Researcher: The site on this tetratricopeptide repeat protein from Aeromonas caviae is largely helical, with aromatic rings lying beside polar groups and lysines. An antibody Fv has to cover the greasy parts while compensating any polar group it strips of water.

The target sequence is: GQDEHKAVTWYRAAAEQGFAAAQFHLGVMYTKGQGVAKDYSQAVAWSRLAAEQGHVQAQYFLGWMYTNGL

The starting Fv is: VH: EVQLVQSGAEVKKPGASVKVSCKASGYTFTHHYMHWVRQAPGQGLEWIGGILPRDGRTIYRRKFQGRVTMTADTSTSTVYMELSSLRSEDTAVYYCAREHLFKLDYWGQGTLVTVSS VL: DVQVTQSPSSLSASVGDRVTITCRSSQSLSDDGILVFISWYLHKPGKAPQLLIYDASDRASGVPDRFSGSGSGTDFTLTISSLQPEDFATYYCMQMNMSSITFGQGTKVEIK

This is the structural model for those sequences.
């Protein structure tokens, strides 16, 4: 909904500044199509950035995406 | 096209083991968990566990831990589920199902396992 | 582990009726809940289960428009807008996370 579109804007701004938690959440939003159209390539890209910074949930999610053919 | 073809029906006595196979084709076998789900007569669907063929990693529902073993043979693209110490309540149709993009999108035809004394 | 409860357990309906089935997860969508996915399956005796809806609201390929899914948090709904003869079946919701899969108990849709 519209609240999801507003949330994506805020998460994107933080993610672009390098905040790992925002990068992870943005990756999840792309996976689920929350506030953005589903885009698994974007989901992997953002999740990888968070995972490379040591974000544990992003590391697990990236692994799970790979075990789902992404 | 993705296909999952299971082995045929089995009749077993209590205390025995059964091993059901699921041969996959039409996709990269090693890159997806394969799950096993059963349905006993008059009951709903019940998840048993899953295996990732690439490295043999398994996850089992706690109820089946200790009685179930899942294996994968990448040379034949086949997953196996072995259930030991069979009881009458293990009588069910057993399905394999592929995990892809966080859902079970393709299913085998089912294998009836009957445990009778 | 997570419990998934469907309502109703069974229902009787006529061709053309609107049917609504609900699914409630015992697990609240906390941090772990961000990584939880809901899907819906149709199951007829003697046949394999068939994926209908994934990620709460997306129709699988080849699934007719009369099937729709909605919901968020812990509450999800499958709607059949105009029941057809081939839709008499048992319907299951399913919750998936990284470590487990849980099916609801099923909803049997029978002809009235």
């Amino acid at each position: 909904g519209q609240d999801e579109h507003k949330a994506v804007t805020w998460y994107r701004a933080a993610a672009e500044q390098g905040f790992a938690a925002a990068q992870f959440h943005l990756g999840v939003m792309y996976t689920k199509g929350q506030g953005v159209a589903k885009d698994y390539s974007q989901a992997v890209a953002w999740s990888r950035l968070a995972a490379e910074q040591g974000h544990v949930q992003a590391q697990y999610f990236l692994g799970w995406m790979y075990t789902n053919g992404l | 096209e993705v296909q999952l073809v299971q082995s045929g029906a089995e009749v077993k006595k209590p205390g025995a083991s059964v091993k059901v196979s699921c041969k996959a084709s039409g996709y990269t076998f090693t890159h997806h968990y394969m799950h096993w789900v059963r349905q006993a007569p008059g009951q709903g669907l019940e998840w048993i566990g899953g295996i990732l063929p690439r490295d043999g990693r398994t996850i089992y529902r706690r109820k089946f831990q200790g009685r179930v073993t899942m294996t994968a043979d990448t040379s034949t693209s086949t997953v196996y589920m072995e259930l030991s110490s069979l009881r009458s309540e293990d009588t069910a149709v057993y399905y394999c199902a592929r995990e892809h993009l966080f859902k079970l999108d393709y299913w085998g035809q089912g294998t009836l396992v009957t445990v009778s004394s | 582990d997570v419990q998934v409860t469907q309502s109703p357990s069974s229902l009787s309906a006529s061709v053309g009726d609107r049917v609504t089935i609900t699914c409630r997860s015992s697990q609240s969508l906390s941090d772990d809940g961000i990584l939880v996915f809901i899907s819906w399956y149709l199951h007829k005796p003697g046949k394999a289960p068939q994926l209908l809806i994934y990620d709460a609201s997306d129709r699988a390929s080849g699934v007719p428009d009369r099937f729709s899914g909605s919901g968020s948090g812990t509450d999800f709904t499958l709607t059949i807008s105009s029941l057809q003869p081939e839709d008499f079946a048992t319907y299951y919701c399913m919750q998936m996370n990284m470590s487990s899969i849980t099916f609801g108990q099923g909803t049997k849709v029978e002809i009235k």

How do the two meet?

Modeller: I use H: and L: for the binder's heavy and light chains, leave target residues unprefixed, and number each chain sequentially. CDR-H3 lies around W64 and N68, CDR-L1 covers F24, V28 and K32, CDR-L2 faces K38, and CDR-L3 meets Y60 and W64. All structures are computed, and every effect comes from comparing predicted interfaces rather than from measurement. Each step is judged against the template, the best design so far.

Researcher: What does H:L101H in CDR-H3 do?

Modeller: It is predicted to stabilize the complex greatly, and it enters the template. Like leucine, histidine rests against Y40 and L70 and hydrogen-bonds to N68 through its backbone. It adds a backbone-to-backbone hydrogen bond with N68, while L:F37 gains contact with F61. The benefit may come from a better-seated loop.

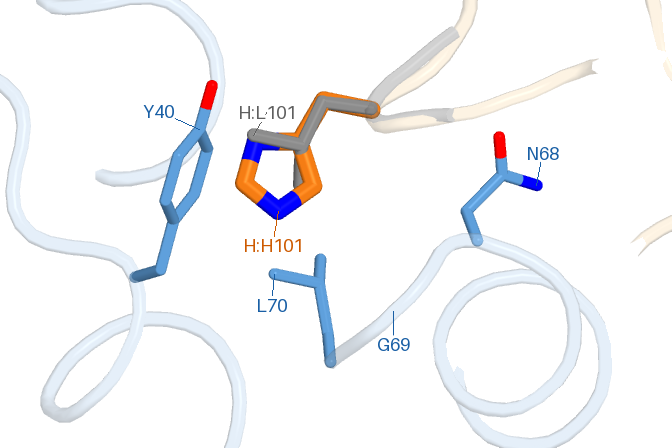
H:L101H beside Y40, N68, G69 and L70, with the old side chain gray, the new one orange and target residues blue. In every panel, a dashed line is a polar contact in that particular model; some don't hold up in repeat predictions, and the text doesn't count them.

Researcher: What about L:M98L in CDR-L3?

Modeller: Predicted binding is reduced, so methionine stays. Both side chains touch Y60 and W64, and the contacts do not explain the difference. Possibly the flexible, unbranched methionine follows those rings more closely.

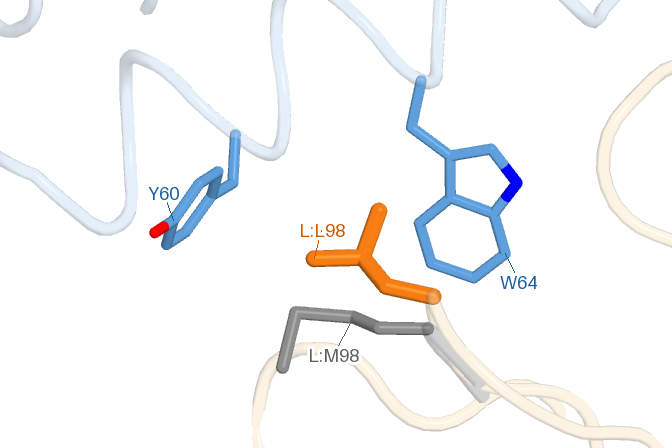
L:M98L with target residues Y60 and W64.

Researcher: And H:E99L in CDR-H3?

Modeller: That is expected to hurt badly. The glutamate hydrogen-bonds to W64 and N68 and also lies against N68. With leucine, the complex has no reliable predicted arrangement. A hydrocarbon side chain cannot accept hydrogen bonds, which is a likely cause.

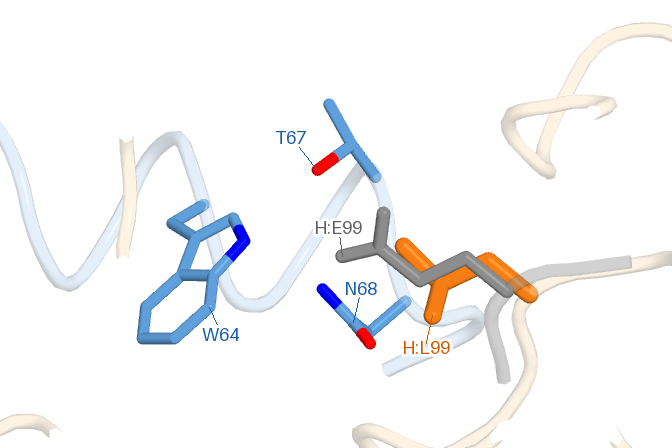
H:E99L with target residues W64, T67 and N68.

Researcher: How does L:V36W in CDR-L1 fare?

Modeller: It is predicted to impair binding. The backbone hydrogen bond from this position to K32 survives, but nearby L:I34 loses contact with F24. I infer that the bulky indole disturbs the loop without finding a partner on the target.

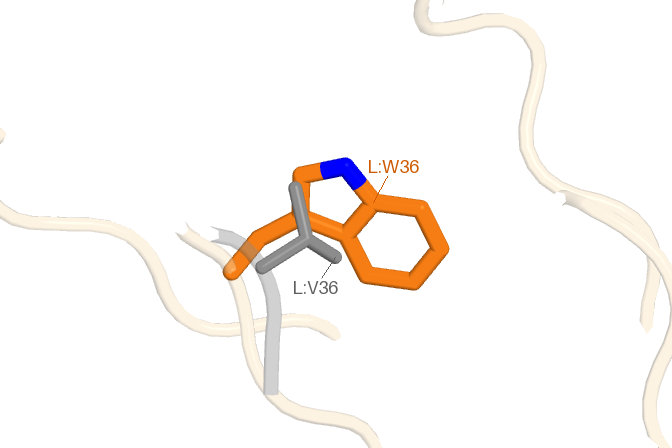
L:V36W, with no target residue close enough to be drawn.

Researcher: What happens with H:F102Y in CDR-H3?

Modeller: Predicted binding is sharply reduced. Tyrosine keeps phenylalanine's contacts with T31, F61, W64, M65, N68 and L70, and its backbone hydrogen bond to N68. However, neighbouring H:H101 loses its backbone-to-backbone bond with N68. The added hydroxyl may be hard to accommodate in this largely nonpolar pocket.

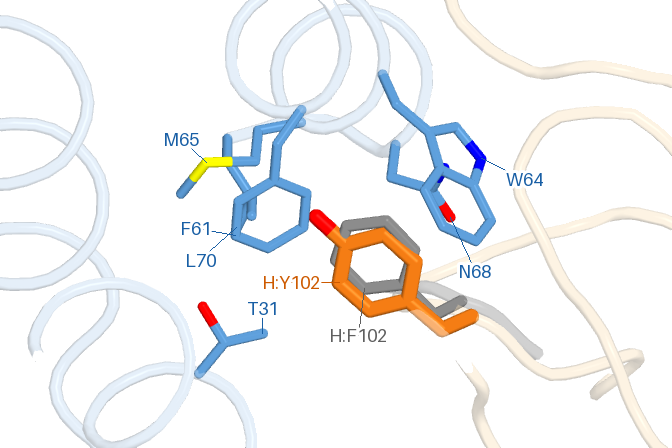
H:F102Y among target residues T31, F61, W64, M65, N68 and L70.

Researcher: What is the effect of L:F37G in CDR-L1?

Modeller: It is predicted to destabilize the complex severely. The phenylalanine spans T31, K32, F61 and W64, whereas glycine makes no lasting contact. The surroundings rearrange too: H:F102 trades T31 and F61 for Y40, L:I34 trades H25 for F61, and L:V36 reaches W64. This suggests that the ring both covers the target and keeps its neighbours in place.

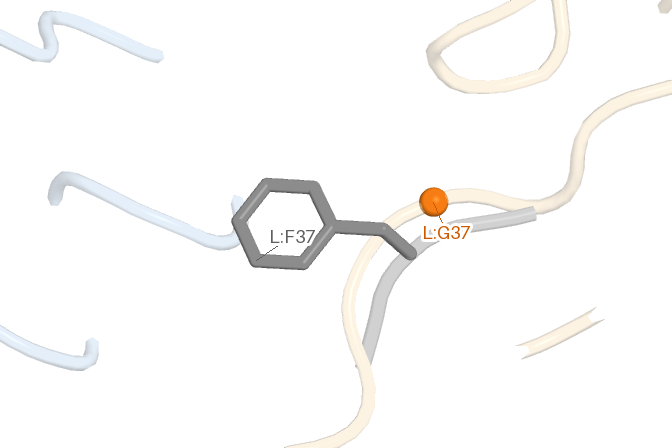
L:F37G, with the old binder laid onto the new pose and no target residue near enough to draw.

Researcher: And H:H32L in CDR-H1?

Modeller: This mutation is expected to help, and it joins H:L101H in the template. Histidine and leucine both sit against N68, so the contacts offer no clear reason. Leucine may simply fit there better, or cost less to remove from water.

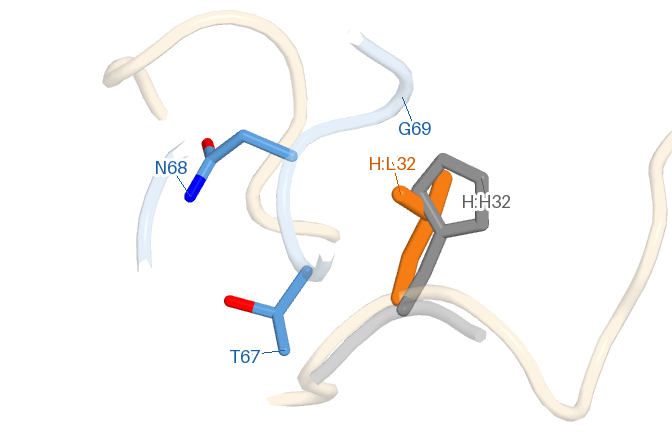
H:H32L with target residues T67, N68 and G69.

Researcher: What does L:S30D in CDR-L1 do?

Modeller: Predicted binding is essentially unchanged, and the template keeps serine. Neither residue engages the target consistently, so the added negative charge probably stays in solvent.

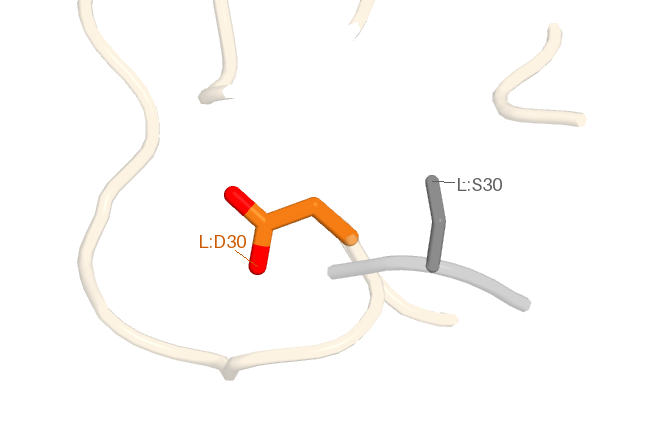
L:S30D, with the old binder overlaid on the new pose and no target residue near enough to draw.

Researcher: How about L:L35V in the same loop?

Modeller: It is predicted to improve binding and is carried forward. Leucine touches F24 and F61; valine keeps these and adds V28 and W64. Meanwhile L:I34 gives up its contacts with F24 and H25 and its backbone hydrogen bond to K32. The shorter side chain may let this position settle further into the hydrophobic patch, outweighing those losses.

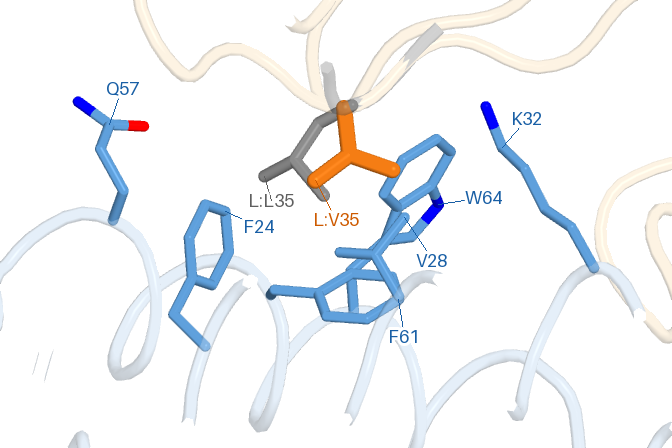
L:L35V among target residues F24, V28, K32, Q57, F61 and W64.

Researcher: What follows from L:M96D in CDR-L3?

Modeller: Predicted binding is greatly reduced. Aspartate still touches W64, as methionine does, but holding a charge against an indole probably carries a steep desolvation cost. H:F102 also loses contact with F61. A new salt bridge from L:D55 to K32 and a contact between L:M98 and F61 do not compensate.

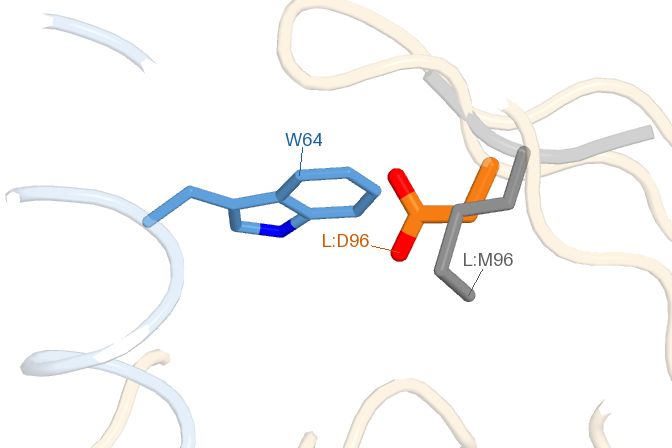
L:M96D beside target residue W64.

Researcher: Back in CDR-L1, what about L:V36T?

Modeller: It is expected to make little difference, so valine stays. The backbone hydrogen bond to K32 persists. Threonine has nearly valine's shape, so together with the tryptophan step this suggests that size matters more here than polarity.

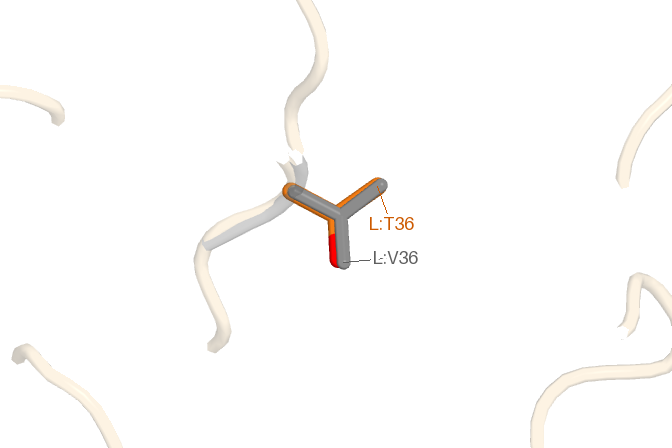
L:V36T, with no target residue close enough to be drawn.

Researcher: And H:E99R in CDR-H3?

Modeller: It is predicted to impair binding severely. As with leucine, the binder cannot be placed with confidence, so there are no new contacts to read. Arginine is polar, but it is longer, positive and a hydrogen-bond donor. W64 and N68 appear to need an acceptor such as glutamate.

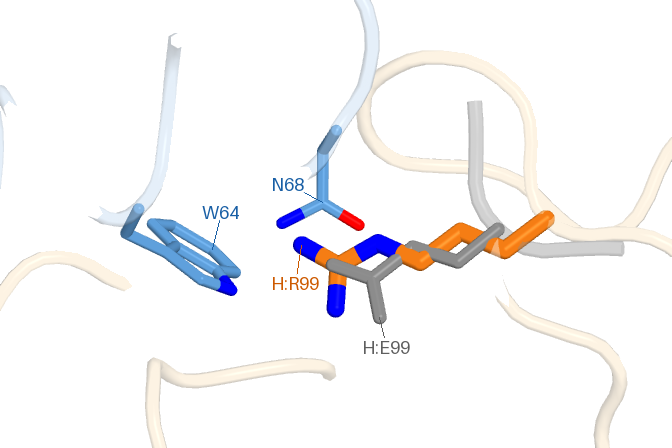
H:E99R with target residues W64 and N68.

Researcher: What does H:H101K do in that loop?

Modeller: It leaves predicted binding about the same, and histidine remains. Lysine reproduces the contacts with Y40 and L70 and the backbone bonding to N68, including the backbone-to-backbone bond that leucine lacks. That shared geometry seems to matter more than the imidazole ring itself.

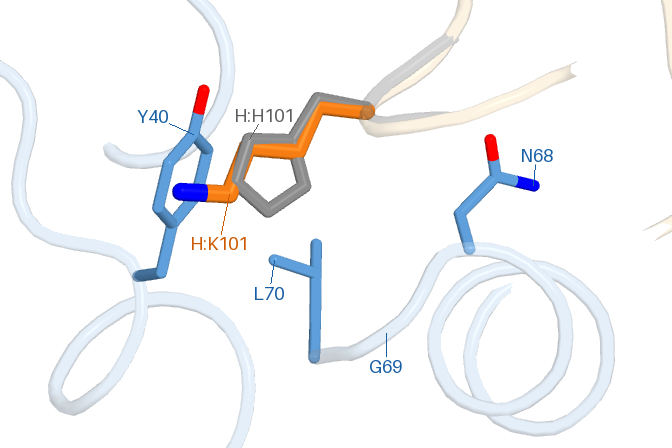
H:H101K with target residues Y40, N68, G69 and L70.

Researcher: How does L:F37P in CDR-L1 fare?

Modeller: It is expected to hurt a great deal. Phenylalanine lies against T31, K32, F61 and W64, while the proline variant yields no trustworthy binding mode. Proline restricts the backbone and glycine frees it, yet both fare poorly, which points to the missing aromatic side chain as the common cause.

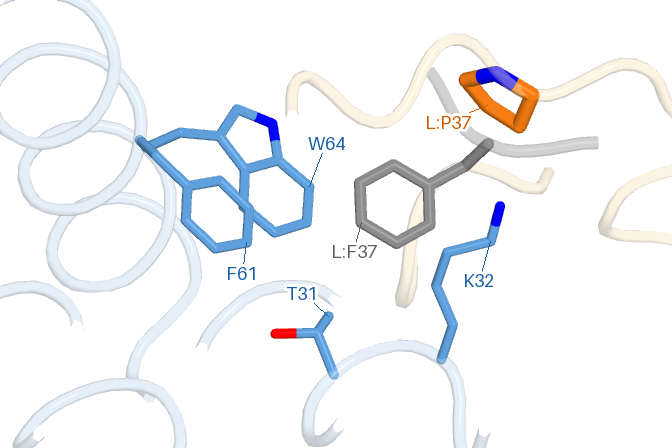
L:F37P with target residues T31, K32, F61 and W64.

Researcher: What about H:F102Y now that the template includes H:H32L+L:L35V?

Modeller: It is again predicted to destabilize the complex, though less drastically. Tyrosine retains T31, W64, N68 and L70 and the backbone bond to N68, but loses F61 and M65, and H:H101 loses L70. The details differ between the two templates, but both are consistent with a pocket that accommodates the hydroxyl poorly.

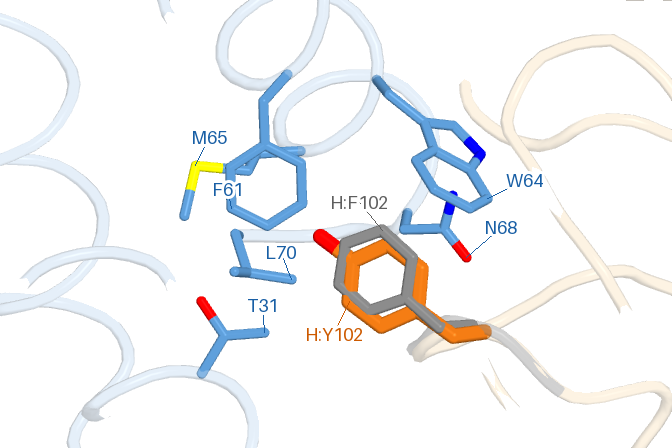
H:F102Y with target residues T31, F61, W64, M65, N68 and L70.

Researcher: Which design ranks highest overall?

Modeller: The one carrying H:H32L+H:L101H+L:L35V, whose predicted binding is greatly improved over the start and whose interface is modelled with confidence.

Its sequence is: VH: EVQLVQSGAEVKKPGASVKVSCKASGYTFTHLYMHWVRQAPGQGLEWIGGILPRDGRTIYRRKFQGRVTMTADTSTSTVYMELSSLRSEDTAVYYCAREHHFKLDYWGQGTLVTVSS VL: DVQVTQSPSSLSASVGDRVTITCRSSQSLSDDGIVVFISWYLHKPGKAPQLLIYDASDRASGVPDRFSGSGSGTDFTLTISSLQPEDFATYYCMQMNMSSITFGQGTKVEIK

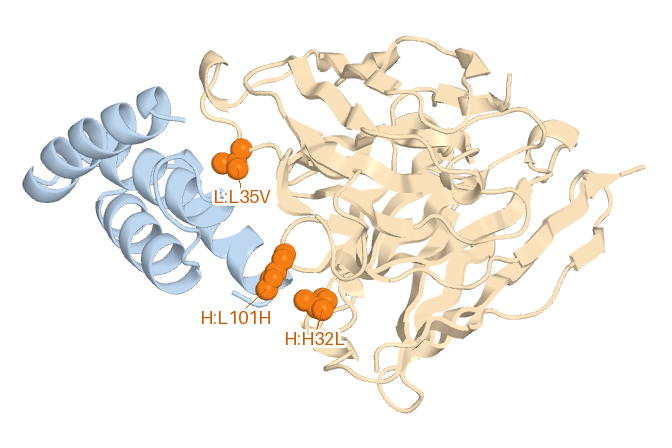
The whole final complex, with the target pale blue, the binder pale orange and side chains that differ from the start as orange spheres.

Researcher: So what does this target want from a binder?

Modeller: The predictions favor nonpolar cover around F61 and W64: phenylalanines at H:102 and L:37, a compact valine at L:35, and methionines at L:96 and L:98. Beside that core they favor a hydrogen-bond acceptor, H:E99, for W64 and N68. N68 is also held by leucine at H:32 and by the backbones of H:102 and H:101, where histidine and lysine serve about equally. H:Y33 touches T67, and L:D55 and L:D58 form salt bridges with K38, though no step tests their worth.

The predictions disfavor removing the ring at L:37, adding a hydroxyl at H:102, placing a negative charge against W64 at L:96, and replacing H:E99 with a nonpolar or positive residue. Leucine at L:98 and tryptophan at L:36 carry smaller predicted costs, while threonine at L:36 and aspartate at L:30 are tolerated.